# Side-chain edits in a minibinder against a bacterial LamB/YcsF family protein

Target sequence: MTMKIDLNCDMGESFGIYKLGCDYEVMDEISSANIACGFHAGDYMVLDKTVKWAVEKNVGIGCHPGFPDLQGFGRRNMELSAEEIENLCLYQLGAMHAFTKKHGGEISHFKPHGNIYIMTYTKAMSGDASWAESIGRAIQKFDKSLVVMGMAGAPTQDIWRNMGLKVASEVYPDREYNANMTHVSRRVPGAVILDHNRVLERAVMMAKEHKVIAMDGTVLENVEFESMCVHGDNPETLQGLRDINKAFKENGIEVTPVANIAK

Starting binder sequence: STFWRRFWRKLYEVLKEIYKDYYMPRAREYLEEMMEVAKEGMDPDSTEEEHRYRLREIFVLMRRLFYYIDDEDIEKLNDVLDLAQ

Every structure and outcome described here is predicted, and none rests on a measurement.

## Step 1: R63T

R63T, in helix 3 of the binder, gives a large predicted loss. Arg63 lies against the target's Phe15, Leu20 and Phe73 and hydrogen-bonds to the backbone of its Leu70. Threonine is probably too short to do the same, although the variant cannot be placed reliably on the target. The starting design remains the baseline, the best design so far.

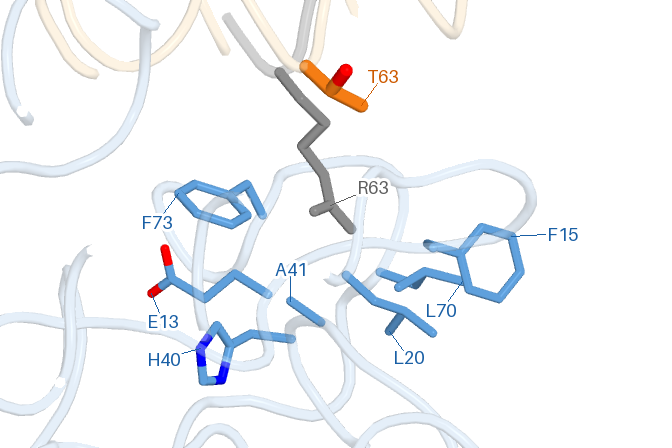
R63T beside target Phe15, Leu20, Leu70 and Phe73, with the old side chain in gray, the new one in orange and target residues in blue. Only one of the repeated predictions is pictured each time, with dashes for its possible hydrogen bonds; only those that persist from model to model count as bonds in the text.

## Step 2: F59W and I69E

With F59W in helix 3 and I69E in the following loop, predicted binding is far weaker, and both edits are dropped. Phe59 rests on the target's Tyr18 and Gln71, while the backbone of binder Ile69 hydrogen-bonds to target Arg75. No dependable complex emerges for the variant, and the effect of the larger ring cannot be separated from that of the added charge.

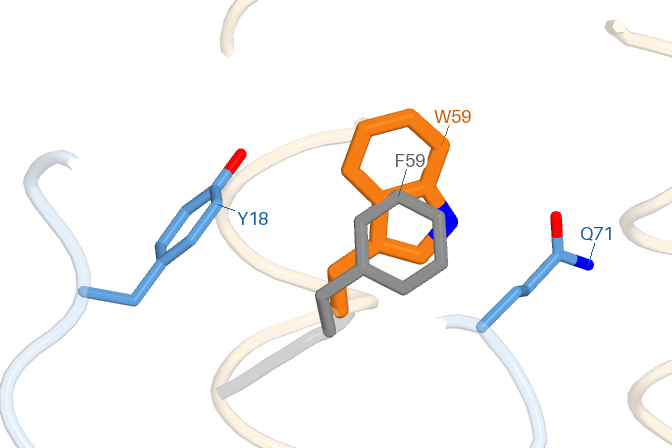
F59W with target Tyr18 and Gln71.

## Step 3: N78A

N78A, in helix 4, brings a large predicted gain and enters the baseline. Alanine gives up the hydrogen bond from Asn78 to target Gln71 but still packs against that residue and target Arg76. The binder's Asp82 and Gln85 also lose their hydrogen bonds to Gln71. In exchange, binder Ile74 meets target Gly72, and binder Asp79 forms a salt bridge with Arg76. A smaller side chain may let the helix settle into a fit worth more than the lost bonds.

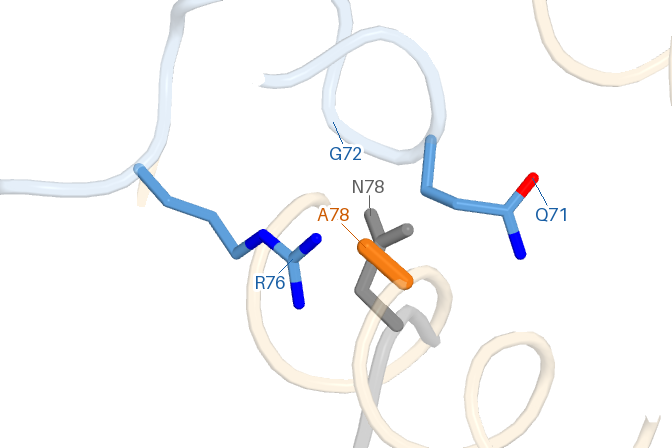
N78A with target Gln71, Gly72 and Arg76.

## Step 4: M24N and R26K

Combining M24N, in the loop before helix 2, with R26K, in that helix, yields a better predicted binder, and both edits are carried forward. Asn24 only grazes the target's Val192 and Leu194, against which methionine packs. Lys26 trades arginine's salt bridge with target Glu236 for contact with Leu194, which binder Pro25 now reaches too. Proline's ring and lysine's hydrocarbon stem plausibly suit this nonpolar spot, but neither edit can be credited alone.

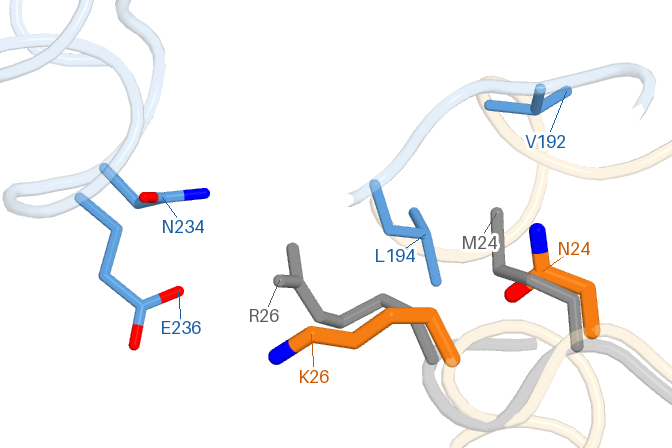
M24N and R26K with target Val192, Leu194 and Glu236.

## Step 5: F59V

F59V leaves predicted binding essentially unchanged, so the baseline keeps Phe59. In the baseline, this helix 3 ring touches the target's Phe15 and Tyr18. Valine holds on to Tyr18 alone, while binder Arg63 picks up Phe15. A smaller hydrophobic residue thus appears sufficient.

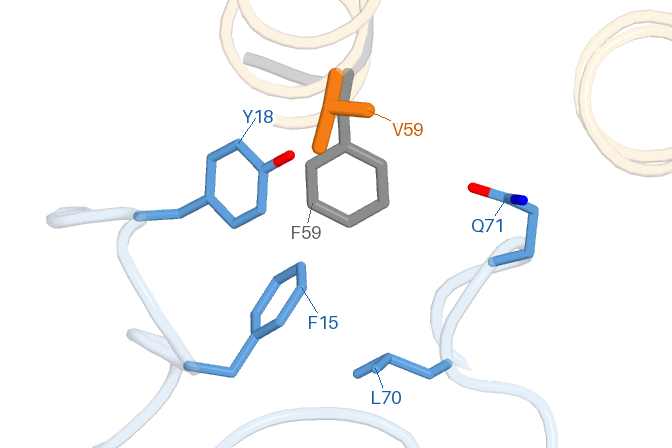
F59V with target Phe15, Tyr18, Leu70 and Gln71.

## Step 6: A78Q

The calculation disfavors A78Q, and alanine stays. Glutamine keeps the contacts with target Gln71 and Arg76 and adds Gly72. Elsewhere on helix 4, however, Asp71, Ile74 and Leu81 stop packing against the target's Arg75, Gly72 and Gln71, respectively. The longer side chain seems to find room at its neighbors' expense.

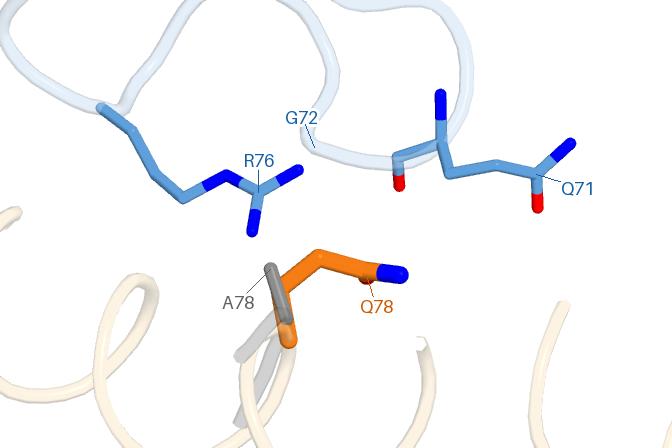
A78Q with target Gln71, Gly72 and Arg76.

## Step 7: Y23E and D71N

Together, Y23E in the loop after helix 1 and D71N in helix 4 are predicted to be about neutral, and neither is kept. Glu23 touches target Pro189 as tyrosine does. Asn71 still lies against target Arg75, replacing aspartate's salt bridge with hydrogen bonds to that arginine and to target Asn115. These bonds may make up for the missing charge, though the edits could also offset each other.

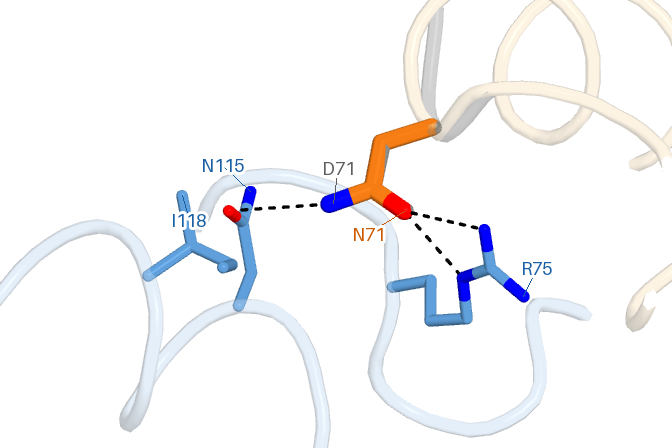
D71N with target Arg75, Asn115 and Ile118.

## Step 8: D70L

The D70L variant, altered in the loop between helices 3 and 4, is predicted to bind worse and is set aside. Asp70 hydrogen-bonds to target Ser185 and to the backbone of target Arg186, and also pairs with that arginine's charge. Leucine lies against the target's Arg186 and Arg187, but its side chain can make none of these polar interactions, which probably explains the loss despite added contacts from binder Tyr67 and Leu81.

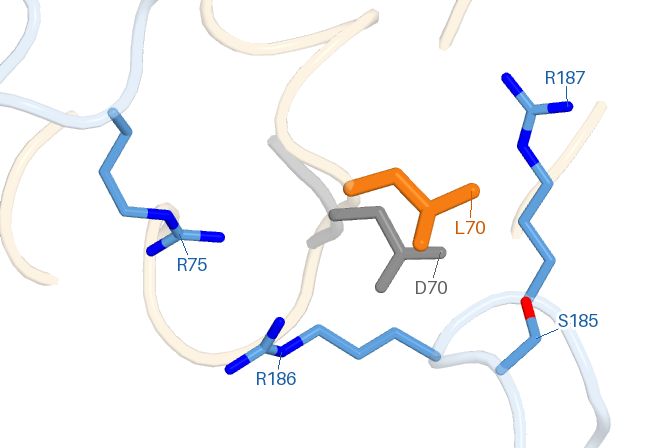
D70L with target Ser185, Arg186 and Arg187.

## Step 9: Y22W

Y22W, in the loop after helix 1, produces a predicted loss, leaving the baseline as it is. Either ring packs against the target's Arg186 and Arg187. With tryptophan, though, binder Asp21 loses its packing and salt bridge with Arg187, and binder Asp70 its hydrogen bond to target Ser185. The bulkier ring may disturb this polar network by more than new contacts, such as a salt bridge from binder Lys26 to target Glu236, can repay.

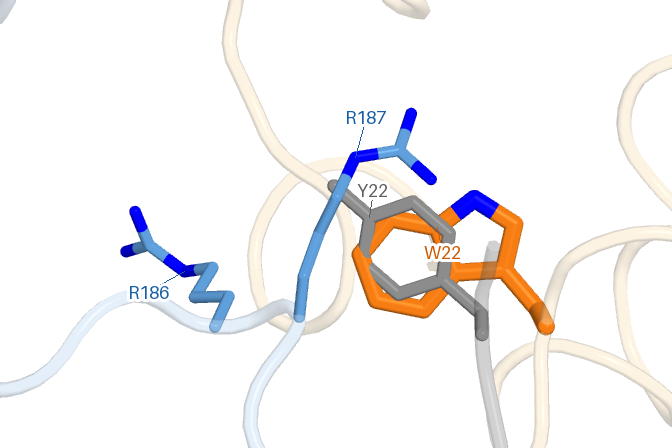
Y22W with target Arg186 and Arg187.

## Step 10: D73E

Predicted binding holds about level with D73E, in helix 4, and the edit is not adopted. Both acids form a salt bridge with target Arg187, suggesting that either length serves. Binder Lys76 no longer sits near the like charge of Arg187, but this brings no evident benefit.

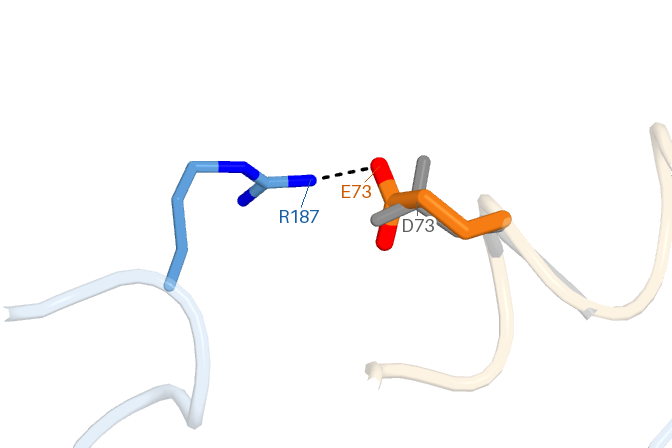
D73E with target Arg187.

## Step 11: D82G

D82G, late in helix 4, makes a poorer predicted binder, so Asp82 is retained. Its salt bridge with target Arg76 disappears, glycine scarcely reaches target Gln71, and binder Leu81 loses contact with that glutamine. The missing charge pair is a likely cause, and glycine's flexibility may also loosen the end of the helix.

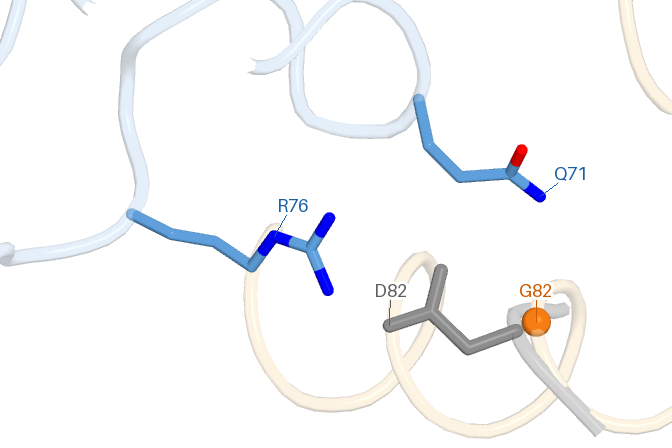
D82G with target Gln71 and Arg76.

## Step 12: F59V and R63I

Pairing F59V with R63I in helix 3 weakens predicted binding, and the pair is discarded. Val59 again keeps only target Tyr18. Ile63 packs against the target's Phe15, Leu20 and Phe73, but lacks the hydrogen bonds that the baseline's arginine makes to the backbones of target His40 and Leu70. Binder Ala78 and Leu81 also lose touch with target Gln71. Since F59V alone is neutral, R63I is the likelier cause, implying that nonpolar contact cannot replace arginine's polar tip.

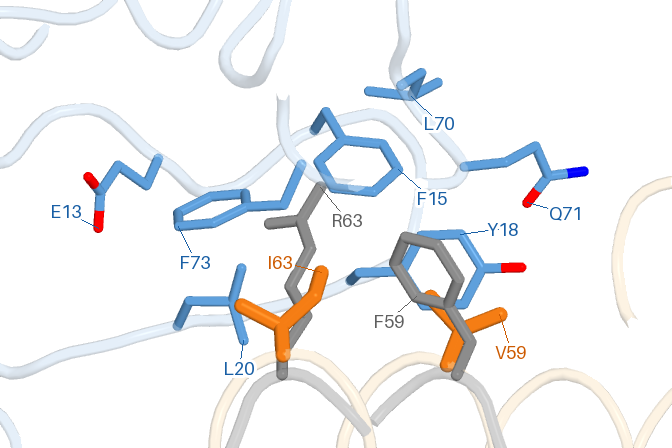
F59V and R63I with target Phe15, Tyr18, Leu20, Leu70 and Phe73.

## Step 13: A78L

A78L is disfavored by the calculation and is not carried forward. Like glutamine, leucine adds target Gly72 to alanine's contacts, while its helix 4 neighbors lose packing: here Asp71, Ile74 and Glu75, against the target's Arg75, Gly72 and Arg76, respectively. Asparagine, glutamine and leucine all trail alanine, which points to size more than polarity.

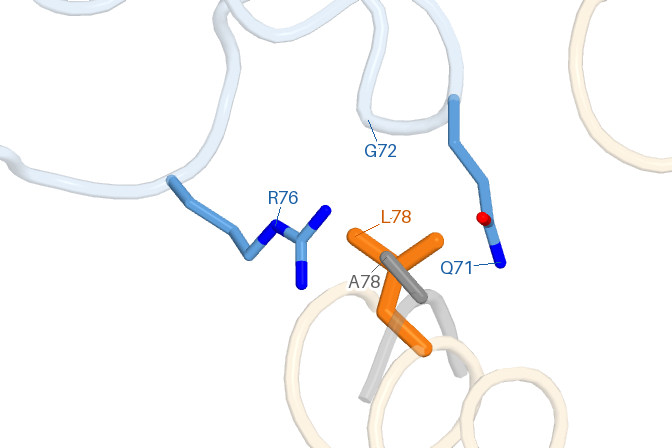
A78L with target Gln71, Gly72 and Arg76.

## Step 14: M62K

With M62K, in helix 3, predicted binding is stronger, and the edit joins the baseline. Methionine hardly reaches target Gln71, whereas lysine hydrogen-bonds to both its side chain and its backbone. Nearby, binder Phe59 gains contact with target Leu70, and binder Arg63 forms a salt bridge with target Glu13 and a hydrogen bond to its backbone. A long side chain ending in a hydrogen-bond donor appears to use polar groups that methionine cannot.

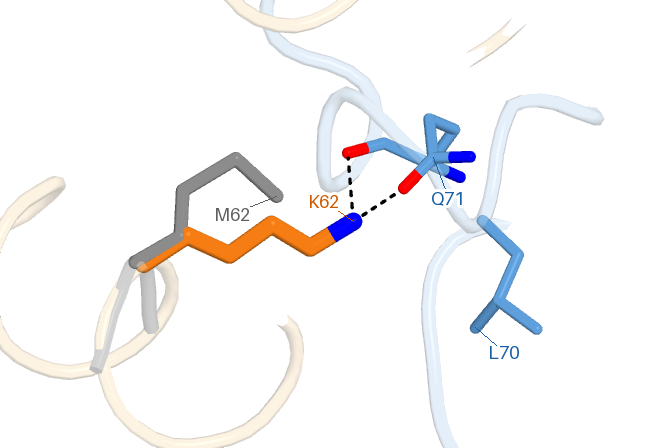
M62K with target Leu70 and Gln71.

## Step 15: Y67Q

Y67Q, near the end of helix 3, gives neither a clear predicted gain nor a loss, and Tyr67 stays. Glutamine preserves the hydrogen bond from the binder's backbone to target Arg186, but loses tyrosine's bond to target Asp174 and its packing against target Val192 and His231. The contacts do not explain why this costs so little.

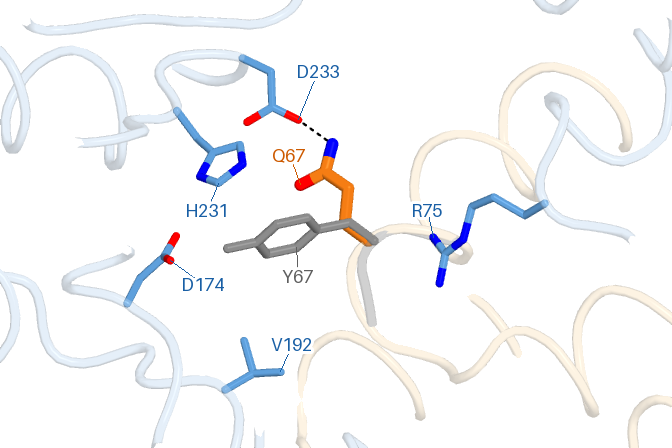
Y67Q with target Asp174, Val192 and His231.

## The final design

The best design overall is the baseline set in step 14. It carries M24N, R26K, M62K and N78A, and is predicted to bind far better than the start.

Final binder sequence: STFWRRFWRKLYEVLKEIYKDYYNPKAREYLEEMMEVAKEGMDPDSTEEEHRYRLREIFVLKRRLFYYIDDEDIEKLADVLDLAQ

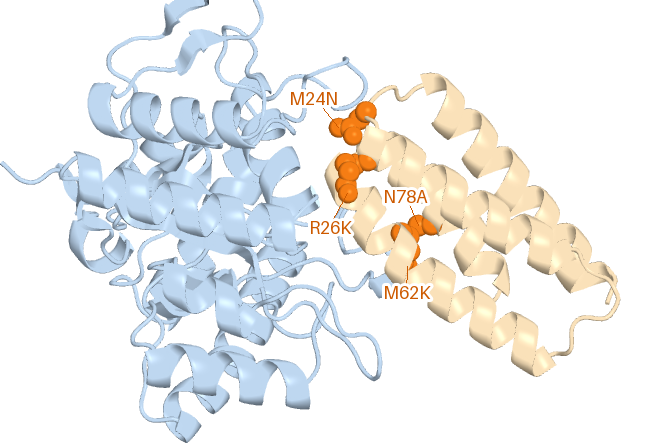
The final complex, with the target in pale blue, the binder in pale orange and the side chains that differ from the start as orange spheres.

## What the target wants from a binder

The predictions favor a binder whose helices 3 and 4 fit closely against the target from Leu70 to Arg76. On helix 3, they prefer long hydrogen-bond donors: Lys62 for target Gln71, and Arg63, which combines packing against target Leu20 and Phe73 with polar bonds. On helix 4, they prefer a small residue, alanine, at position 78 and aspartate at 82, opposite target Arg76.

At the target's Ser185 to Arg187 loop, the calculation favors binder Asp70 over leucine and Tyr22 over tryptophan. Near target Leu194, it favors binder Asn24 and Lys26, assessed only as a pair. The binder tolerates valine at 59, glutamine at 67, glutamate at 73, and Glu23 together with Asn71, without a predicted gain.

The predictions argue against side chains larger than alanine at 78, against threonine or isoleucine at 63, and against combining Trp59 with Glu69. They also discourage trading the charge pairs at 70 and 82 for leucine and glycine, residues that offer the target's arginines no opposite charge.